# Fitting a helical minibinder to a DUF3024 protein

A largely nonpolar patch with charged and polar groups at its edges poses a chemical problem: a binder has to cover the greasy side chains without leaving their polar neighbours stripped of water and unpaired. The site studied here, on a DUF3024 domain-containing protein from a Deltaproteobacteria bacterium, was such a patch, built from helices, strands and loops.

Target sequence: MAAGREGDELMADFTEAYVRRALEPRLRGHGTIEVQQSGPSGFTIIHHYTSEWNGRPVSLPIARLRPNGNMLRLYWKRANGRWAPYQSNGHGQFVDSLDSCLKEIDADRWRCFWG

The starting binder had 63 residues and three helices: QNSLFKAQMYKAMKSYLSELVPEGKKESAFKSMEKFFANPSDPEAVQDLSNVHKAVEEAEAAQ

In silico complex, binder last:
Amino acid sequence: MAAGREGDELMADFTEAYVRRALEPRLRGHGTIEVQQSGPSGFTIIHHYTSEWNGRPVSLPIARLRPNGNMLRLYWKRANGRWAPYQSNGHGQFVDSLDSCLKEIDADRWRCFWG
Amino acid sequence: QNSLFKAQMYKAMKSYLSELVPEGKKESAFKSMEKFFANPSDPEAVQDLSNVHKAVEEAEAAQ
């Protein structure tokens, strides 16, 4: 569209492509992934799909990642609508690399991320 | 903004390019990536890396 793209837009596009690719095994073609930047400090992953139950579009915020030191802290959205720190085994906060966070989201061992 | 967050994105981009760029073009792609991270405000650096990103996406779409 415009001549050239700003660096922030390129980073956002790349982040979305990277996240989408990492989560493809879970999606298997059902819907799309959007990544929204959360201001200067992290991003939120949103799954857009068409409900098989009623045929209506759904936009589900599935995870949020925020910088924590040189790693990322992983959050999930509780049923009450609040973001909570993810705790992979009921203890301690999950703070790890981007790839580790994405693997945890994909696996969804505790059924926190995907609705 | 956050240099530690940029380090995570640098690592992710390097991994992405390593996997998806053909072997004969990897050196050029990594140079474009390094140029961008050295000066993300440089329009030429942004354009160079954007071109690499587009090429990768087009190649994936053709599969």

All structures and binding effects below came from computational models, and none was observed in an experiment. Each variant was made from the best design so far, called the incumbent, and compared with it. Every change was made in the binder.

## Helix 1 and its neighbours

The first variant combined Ser15Lys, Glu19Asp, Leu20Ile and Phe37Tyr. Ser15 had grazed the target's Tyr18, Glu19 had formed a salt bridge with its Arg21, Leu20 had rested against that arginine, and Phe37 had covered target Met11. The set was predicted to be severely damaging, and no reliable binding pose emerged. The shorter aspartate may have struggled to reach Arg21, though any of the changes could have contributed.

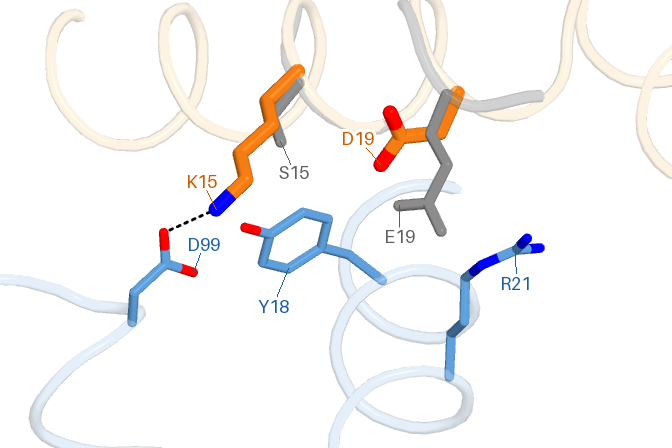
Ser15Lys and Glu19Asp near target Tyr18, Arg21 and Asp99, with old side chains in gray, new ones in orange and target residues in blue. Here and below, any dashes link polar atoms that lie close in one sampled model; the description keeps to bonds found in a majority of the models.

Leu4Ala, Phe5Tyr and Tyr16Arg came next. On the target, Leu4 had touched Gly69 and Asn70, Phe5 had lain against Phe43, Pro67 and Leu72, and Tyr16 had met Phe14, Tyr18 and Arg21. This combination was predicted to be damaging. The model could not place the binder with confidence, so no new contacts were available to explain the loss.

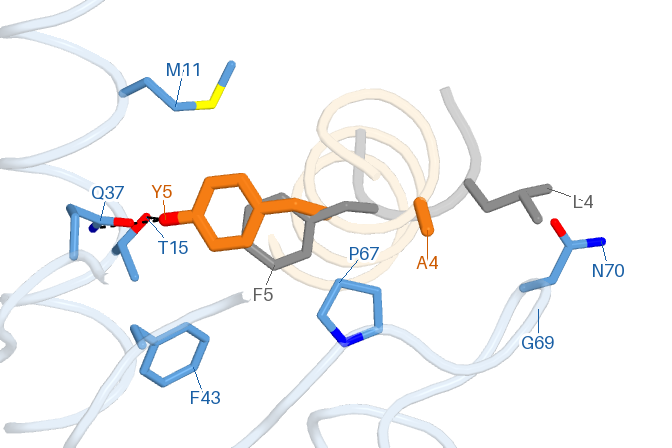
Phe5Tyr and Leu4Ala with target Gln37, Phe43, Pro67, Gly69 and Asn70.

Another variant joined Tyr16Arg to Pro22Asp and His53Leu. Besides the tyrosine's contacts, this affected a loop proline with no lasting target partner and a helix 3 histidine lying on target Phe14. The changes were predicted to be advantageous, and the variant became the incumbent.

Leu53 touched both Leu10 and Phe14 of the target. Arg16 retained contact with target Phe14 and Arg21, despite sharing the latter's positive charge, while Asp22 stayed out of the interface. Binder Gln8 picked up target Leu72, and binder Leu20 let go of Arg21. Replacing a polar ring with leucine beside two nonpolar residues was a plausible source of the gain, although it was not tested alone.

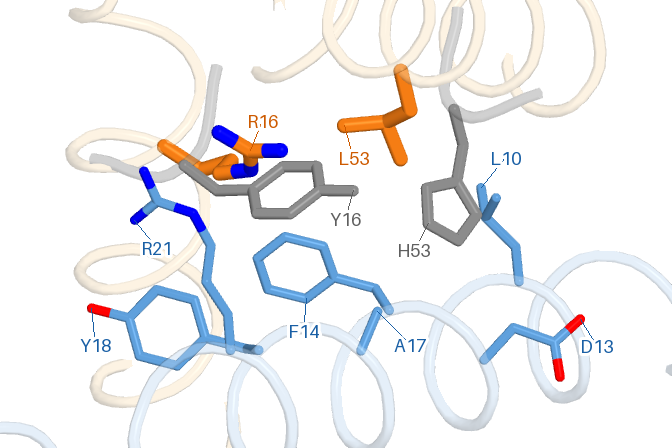
Tyr16Arg and His53Leu with target Leu10, Phe14, Tyr18 and Arg21.

## The surface around target Met11 and Phe14

Met9Leu, Met13Tyr and Phe36Tyr altered the middle of the interface. Met9 had contacted the target's Met11 and Thr15, Met13 its Met11 and Phe14, and Phe36 its Gly7, Leu10 and Met11. The prediction was strongly damaging, with no dependable pose. Flexible methionines can mould to a surface in ways that leucine and tyrosine cannot, and the added hydroxyls may have lacked partners.

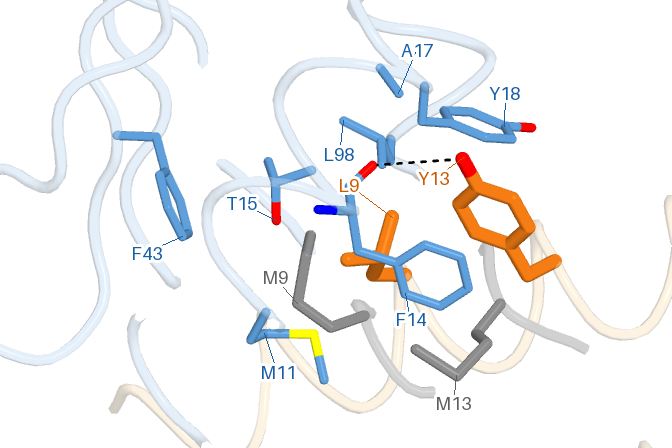
Met9Leu and Met13Tyr among target Met11, Phe14, Thr15, Tyr18 and Leu98.

The same three positions received Met9Arg, Met13Leu and Phe36Leu, together with Leu53Ile at the contact with target Leu10 and Phe14. These changes were predicted to be highly damaging and left the binder's placement uncertain. A charge in a nonpolar region was one possible cause, and the altered shapes of the other side chains were another.

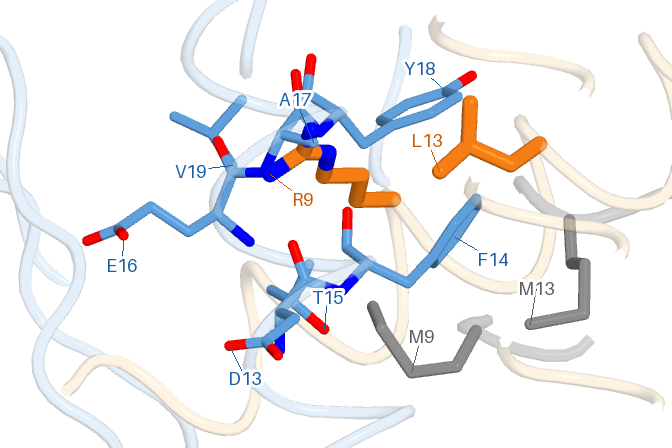
Met9Arg and Met13Leu, overlaid on the earlier pose, near target Phe14, Thr15 and Tyr18.

Gln8Val, Met13Arg, Arg16Thr and Ser41Glu followed. Gln8 had hydrogen-bonded to the target backbone at Asn70 and Leu98 and touched Leu72. Met13 and Arg16 had shared target Phe14, and Ser41 had skimmed target Ala3 and Gly4. The variant lost its well-defined pose, a result predicted to be very damaging. Arginine at 13 may have been hard to bury, and valine and threonine both favour helices less than the residues they replaced.

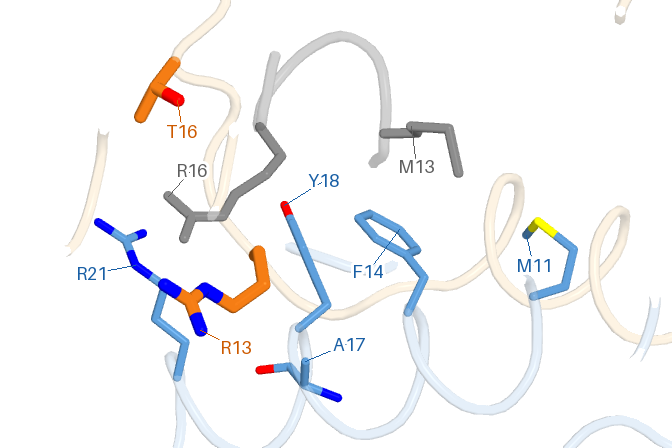
Met13Arg and Arg16Thr, overlaid on the earlier pose, with target Met11, Phe14, Tyr18 and Arg21.

## The flanks of the site

Leu4Asn, Arg16Lys and Leu53Ile were tried together. The old side chains had touched, respectively, the target's Gly69 and Asn70, its Phe14 and Arg21, and its Leu10 and Phe14. Although two of the swaps were conservative, the set was predicted to be severely damaging, and no credible complex formed. Isoleucine branches closer to the backbone than leucine and might have fitted poorly at 53, but it never appeared without other changes.

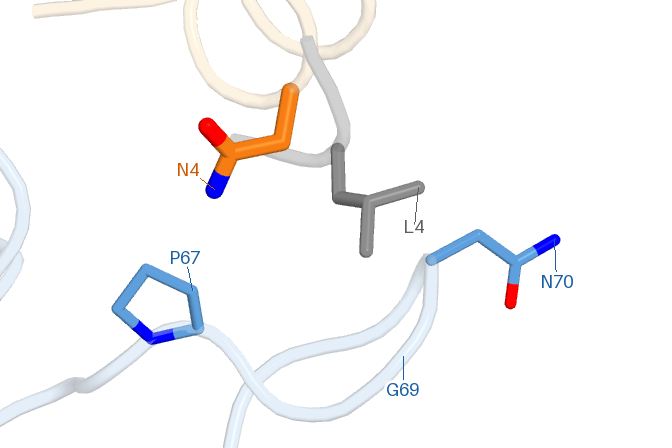
Leu4Asn, overlaid on the earlier pose, beside target Pro67, Gly69 and Asn70.

Phe37Arg, Ser41Ala and Glu60Lys replaced the ring on target Met11, the light contact with target Ala3 and Gly4, and a glutamate that formed a salt bridge with target Arg21. The predicted effect was strongly damaging, with the pose unresolved. Lysine would probably have repelled Arg21, and arginine would have made a poor cover for methionine.

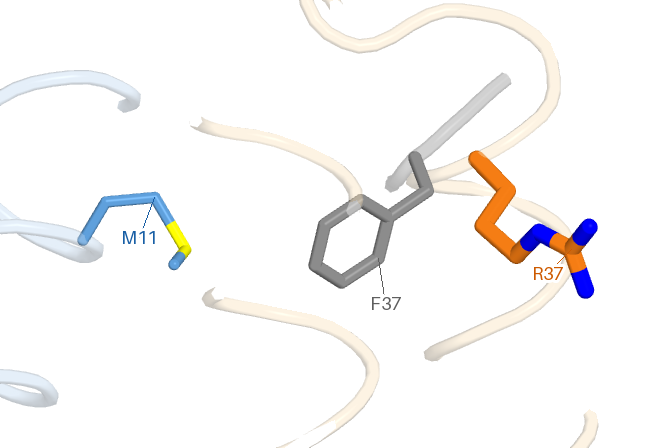
Phe37Arg, overlaid on the earlier pose, next to target Met11.

In the variant carrying Arg16Gln, Glu19Met and Phe36Gly, the first two changes involved neighbours of target Arg21, while the third removed the ring over target Gly7, Leu10 and Met11. It too was predicted to be highly damaging and had no trustworthy pose. Methionine could not preserve the salt bridge, and glycine likely left a gap while loosening helix 2.

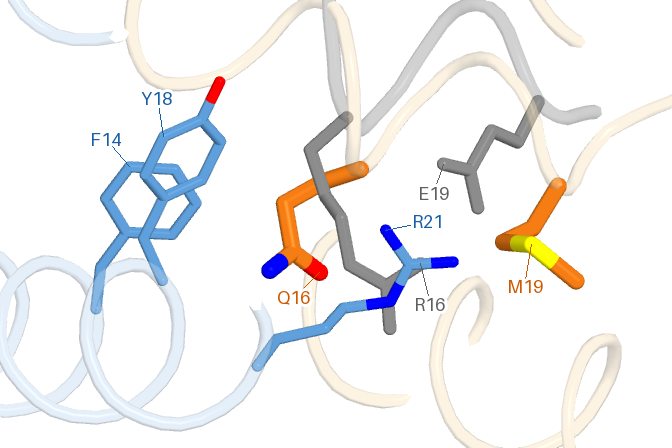
Arg16Gln and Glu19Met, overlaid on the earlier pose, with target Phe14, Tyr18 and Arg21.

## Opposite the target's aromatic rings

Ala12Tyr, Met13Asp and Arg16Tyr all fell at positions touching target Phe14, with Ala12 also lying against target Tyr18. Together they were predicted to be very damaging, and the model found no convincing arrangement. Tyrosine at 16 had been accommodated in the starting design, so suspicion fell more on crowding at 12 or a buried carboxylate at 13.

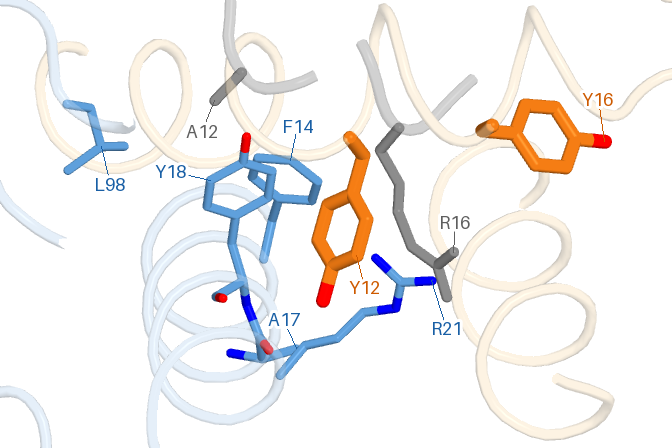
Arg16Tyr and Ala12Tyr, overlaid on the earlier pose, with target Phe14, Tyr18, Arg21 and Leu98.

Phe5Met, Ala12Met and Ser15Pro were all in helix 1. Phe5 had sat against the target's Gly42, Phe43, Pro67 and Leu72, Ala12 against its Phe14 and Tyr18, and Ser15 at the edge of Tyr18. Their predicted effect was severely damaging, again without a settled pose. Proline lacks the backbone NH that a helix needs and could have distorted this one, so little could be concluded about the methionines.

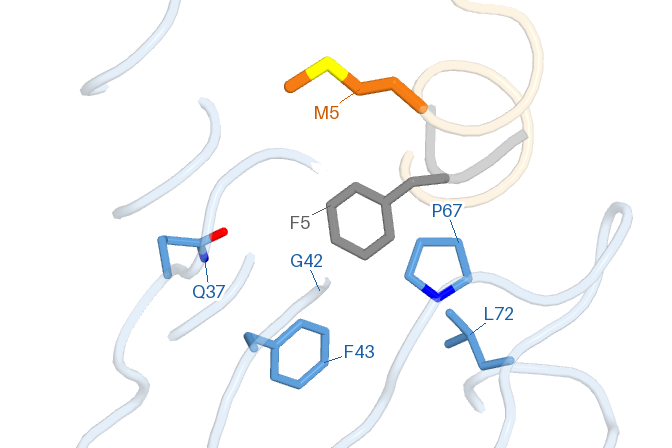
Phe5Met, overlaid on the earlier pose, among target Gln37, Gly42, Phe43, Pro67 and Leu72.

Ala12Gln, Phe37Tyr and Glu60Phe changed the alanine facing the target's rings, the cover over target Met11 and a salt bridge to target Arg21. The trio was predicted to be strongly damaging and could not be positioned reliably. The lost charge pair or the extra bulk at 12 might have been responsible.

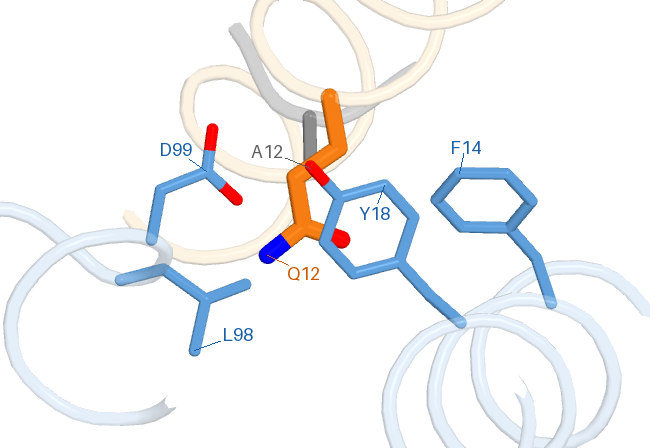
Ala12Gln, overlaid on the earlier pose, near target Phe14, Tyr18, Leu98 and Asp99.

Ala12Leu, Glu19Trp and Phe36Met involved the same alanine, the other salt bridge to target Arg21 and the ring against target Gly7, Leu10 and Met11. This set was also predicted to be highly damaging, with no secure pose. Tyrosine, methionine, glutamine and leucine at 12 had now all accompanied large losses, which suggested limited room there, although other changes were always present.

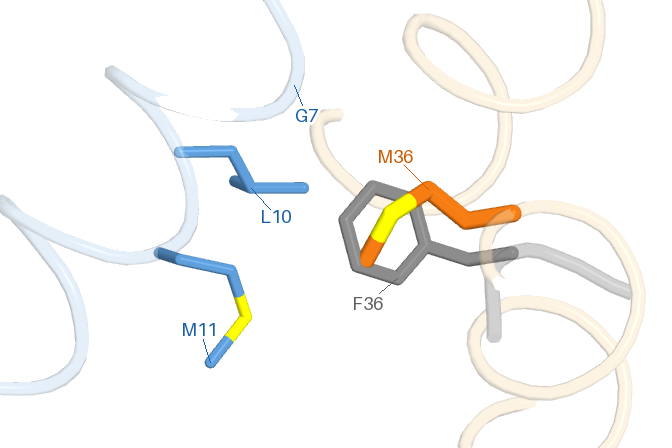
Phe36Met, overlaid on the earlier pose, with target Gly7, Leu10 and Met11.

## The binder's N-terminal end and helix 3

Asn2Leu, Phe5Tyr and Val46Thr made up the next variant. Asn2 had had no consistent partner, Phe5 had occupied the patch around target Phe43 and Pro67, and Val46 had touched target Glu6 and Gly7. The combination was predicted to be strongly advantageous and became the incumbent.

Leu2 lay on target Met11. Tyr5 hydrogen-bonded to target Gln37 while keeping its ring against Gly42, Phe43 and Pro67, and Thr46 met target Glu6 and Leu10. Binder Gln8 gained target Ser97, while binder Leu4 left Gly69 and Asn70. The added nonpolar contact and a hydroxyl with a polar partner probably helped, but Phe5Tyr had also appeared in a damaging set and could not be credited alone.

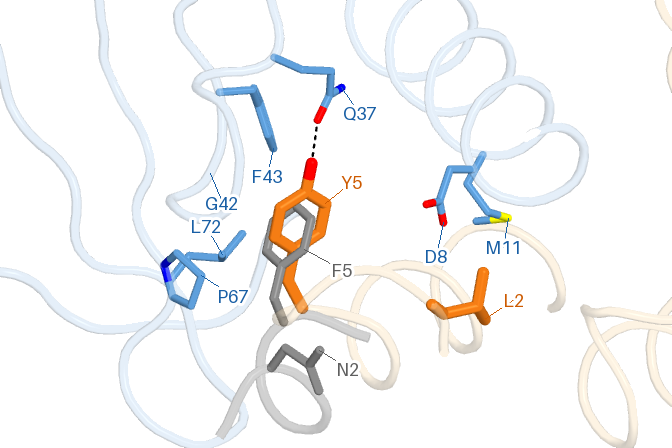
Phe5Tyr and Asn2Leu with target Met11, Gln37, Gly42, Phe43 and Pro67.

Leu4Ala, Asn39Asp and Ser50Lys were then applied. Leu4 now rested on target Pro40 and Pro67, Asn39 had no regular contact, and Ser50 just reached target Leu10. The changes were predicted to be severely damaging, and the binding mode became uncertain. Lysine may have been too long or too polar beside Leu10, but the old contacts gave no clear explanation.

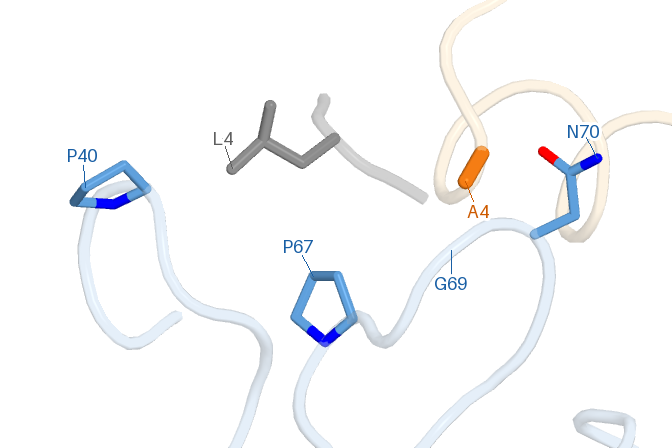
Leu4Ala, overlaid on the earlier pose, near target Pro40, Pro67, Gly69 and Asn70.

Leu4Ala was next combined with Lys6Ala, Gln8Ala and Glu44Lys. Lys6 and Glu44 had lacked stable target contacts, whereas Gln8 had held its backbone hydrogen bonds to target Asn70 and Leu98 and touched Leu72 and Ser97. This variant was predicted to be advantageous and took over as the incumbent.

Ala4 only brushed target Pro67 and Gly69, Ala6 grazed target Met11, Ala8 stayed on target Leu72, and Lys44 remained free. New contacts joined binder Ala7 to target Asn70, binder Met9 to target Leu98, and binder Arg16 to target Tyr18, while binder Phe36 and Thr46 lost target Leu10. The alanines may have stabilised helix 1 and let it settle closer, offsetting the lost hydrogen bonds. Leu4Ala was evidently tolerated in this company.

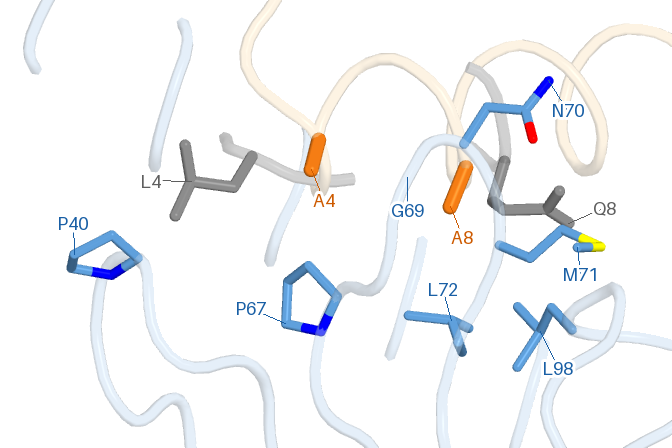
Gln8Ala and Leu4Ala with target Pro67, Gly69, Asn70, Leu72 and Leu98.

Ala4Tyr, Lys11Leu, Phe37Leu and Ser50Ile followed. Ala4 had lightly touched target Pro67 and Gly69, Lys11 had had no steady partner, Phe37 had covered target Met11, and Ser50 had bordered target Leu10. The outcome was predicted to be very damaging, with no reliable pose. Tyrosine might have crowded the target loop, or leucine might have covered Met11 less well than the ring had.

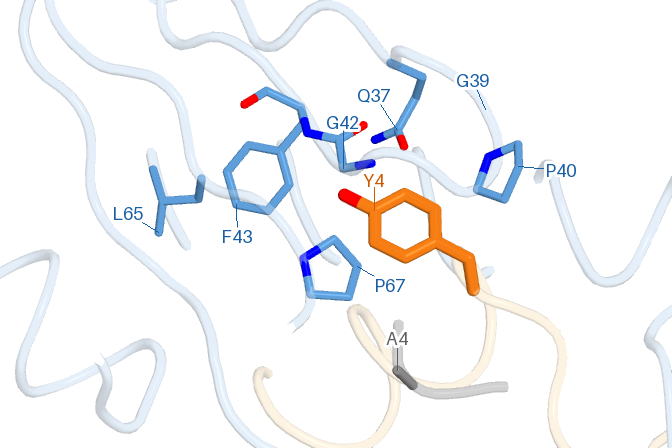
Ala4Tyr, overlaid on the earlier pose, near target Gln37, Pro40, Phe43 and Pro67.

## The complex as a whole

The best design carried Asn2Leu, Leu4Ala, Phe5Tyr, Lys6Ala, Gln8Ala, Tyr16Arg, Pro22Asp, Glu44Lys, Val46Thr and His53Leu. It was predicted to bind far better than the starting design, and its interface was modelled with confidence. It included all three changes from the damaging second variant, so their effect appeared to depend on the surrounding sequence.

Final sequence: QLSAYAAAMYKAMKSRLSELVDEGKKESAFKSMEKFFANPSDPKATQDLSNVLKAVEEAEAAQ

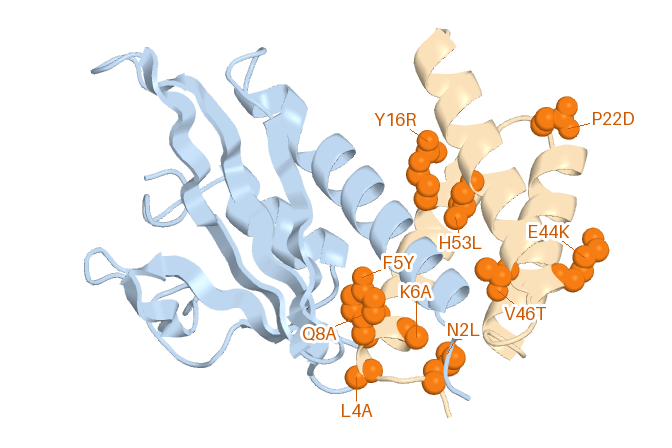
The final complex, with the target in pale blue, the binder in pale orange and side chains that differ from the start as orange spheres.

Because changes always came in groups, the preferences at single positions remained inferences. The predictions favoured a nonpolar centre: binder Met9 against target Thr15 and Leu98, Met13 against Phe14, Phe36 and Phe37 over Met11, and Leu49 and Leu53 over Leu10, with Leu53 also reaching Phe14. Along helix 1, they favoured alanine at 12 facing target Phe14 and Tyr18, and accommodated alanines at 4, 7 and 8 beside the target's Pro67 to Leu72 segment.

At the edges, the favoured polar groups had partners. Binder Tyr5 lay on target Phe43 and Pro67 and, in the final model, hydrogen-bonded to Thr15 and Gln37. Binder Glu19 and Glu60 both paired with target Arg21, perhaps easing the presence of binder Arg16, whose long side chain lay along target Phe14 and Tyr18.

The predictions disfavoured variants that enlarged Ala12, put charge at 9, 13 or 37, replaced either helix 2 phenylalanine, introduced proline into helix 1 or altered either glutamate facing target Arg21.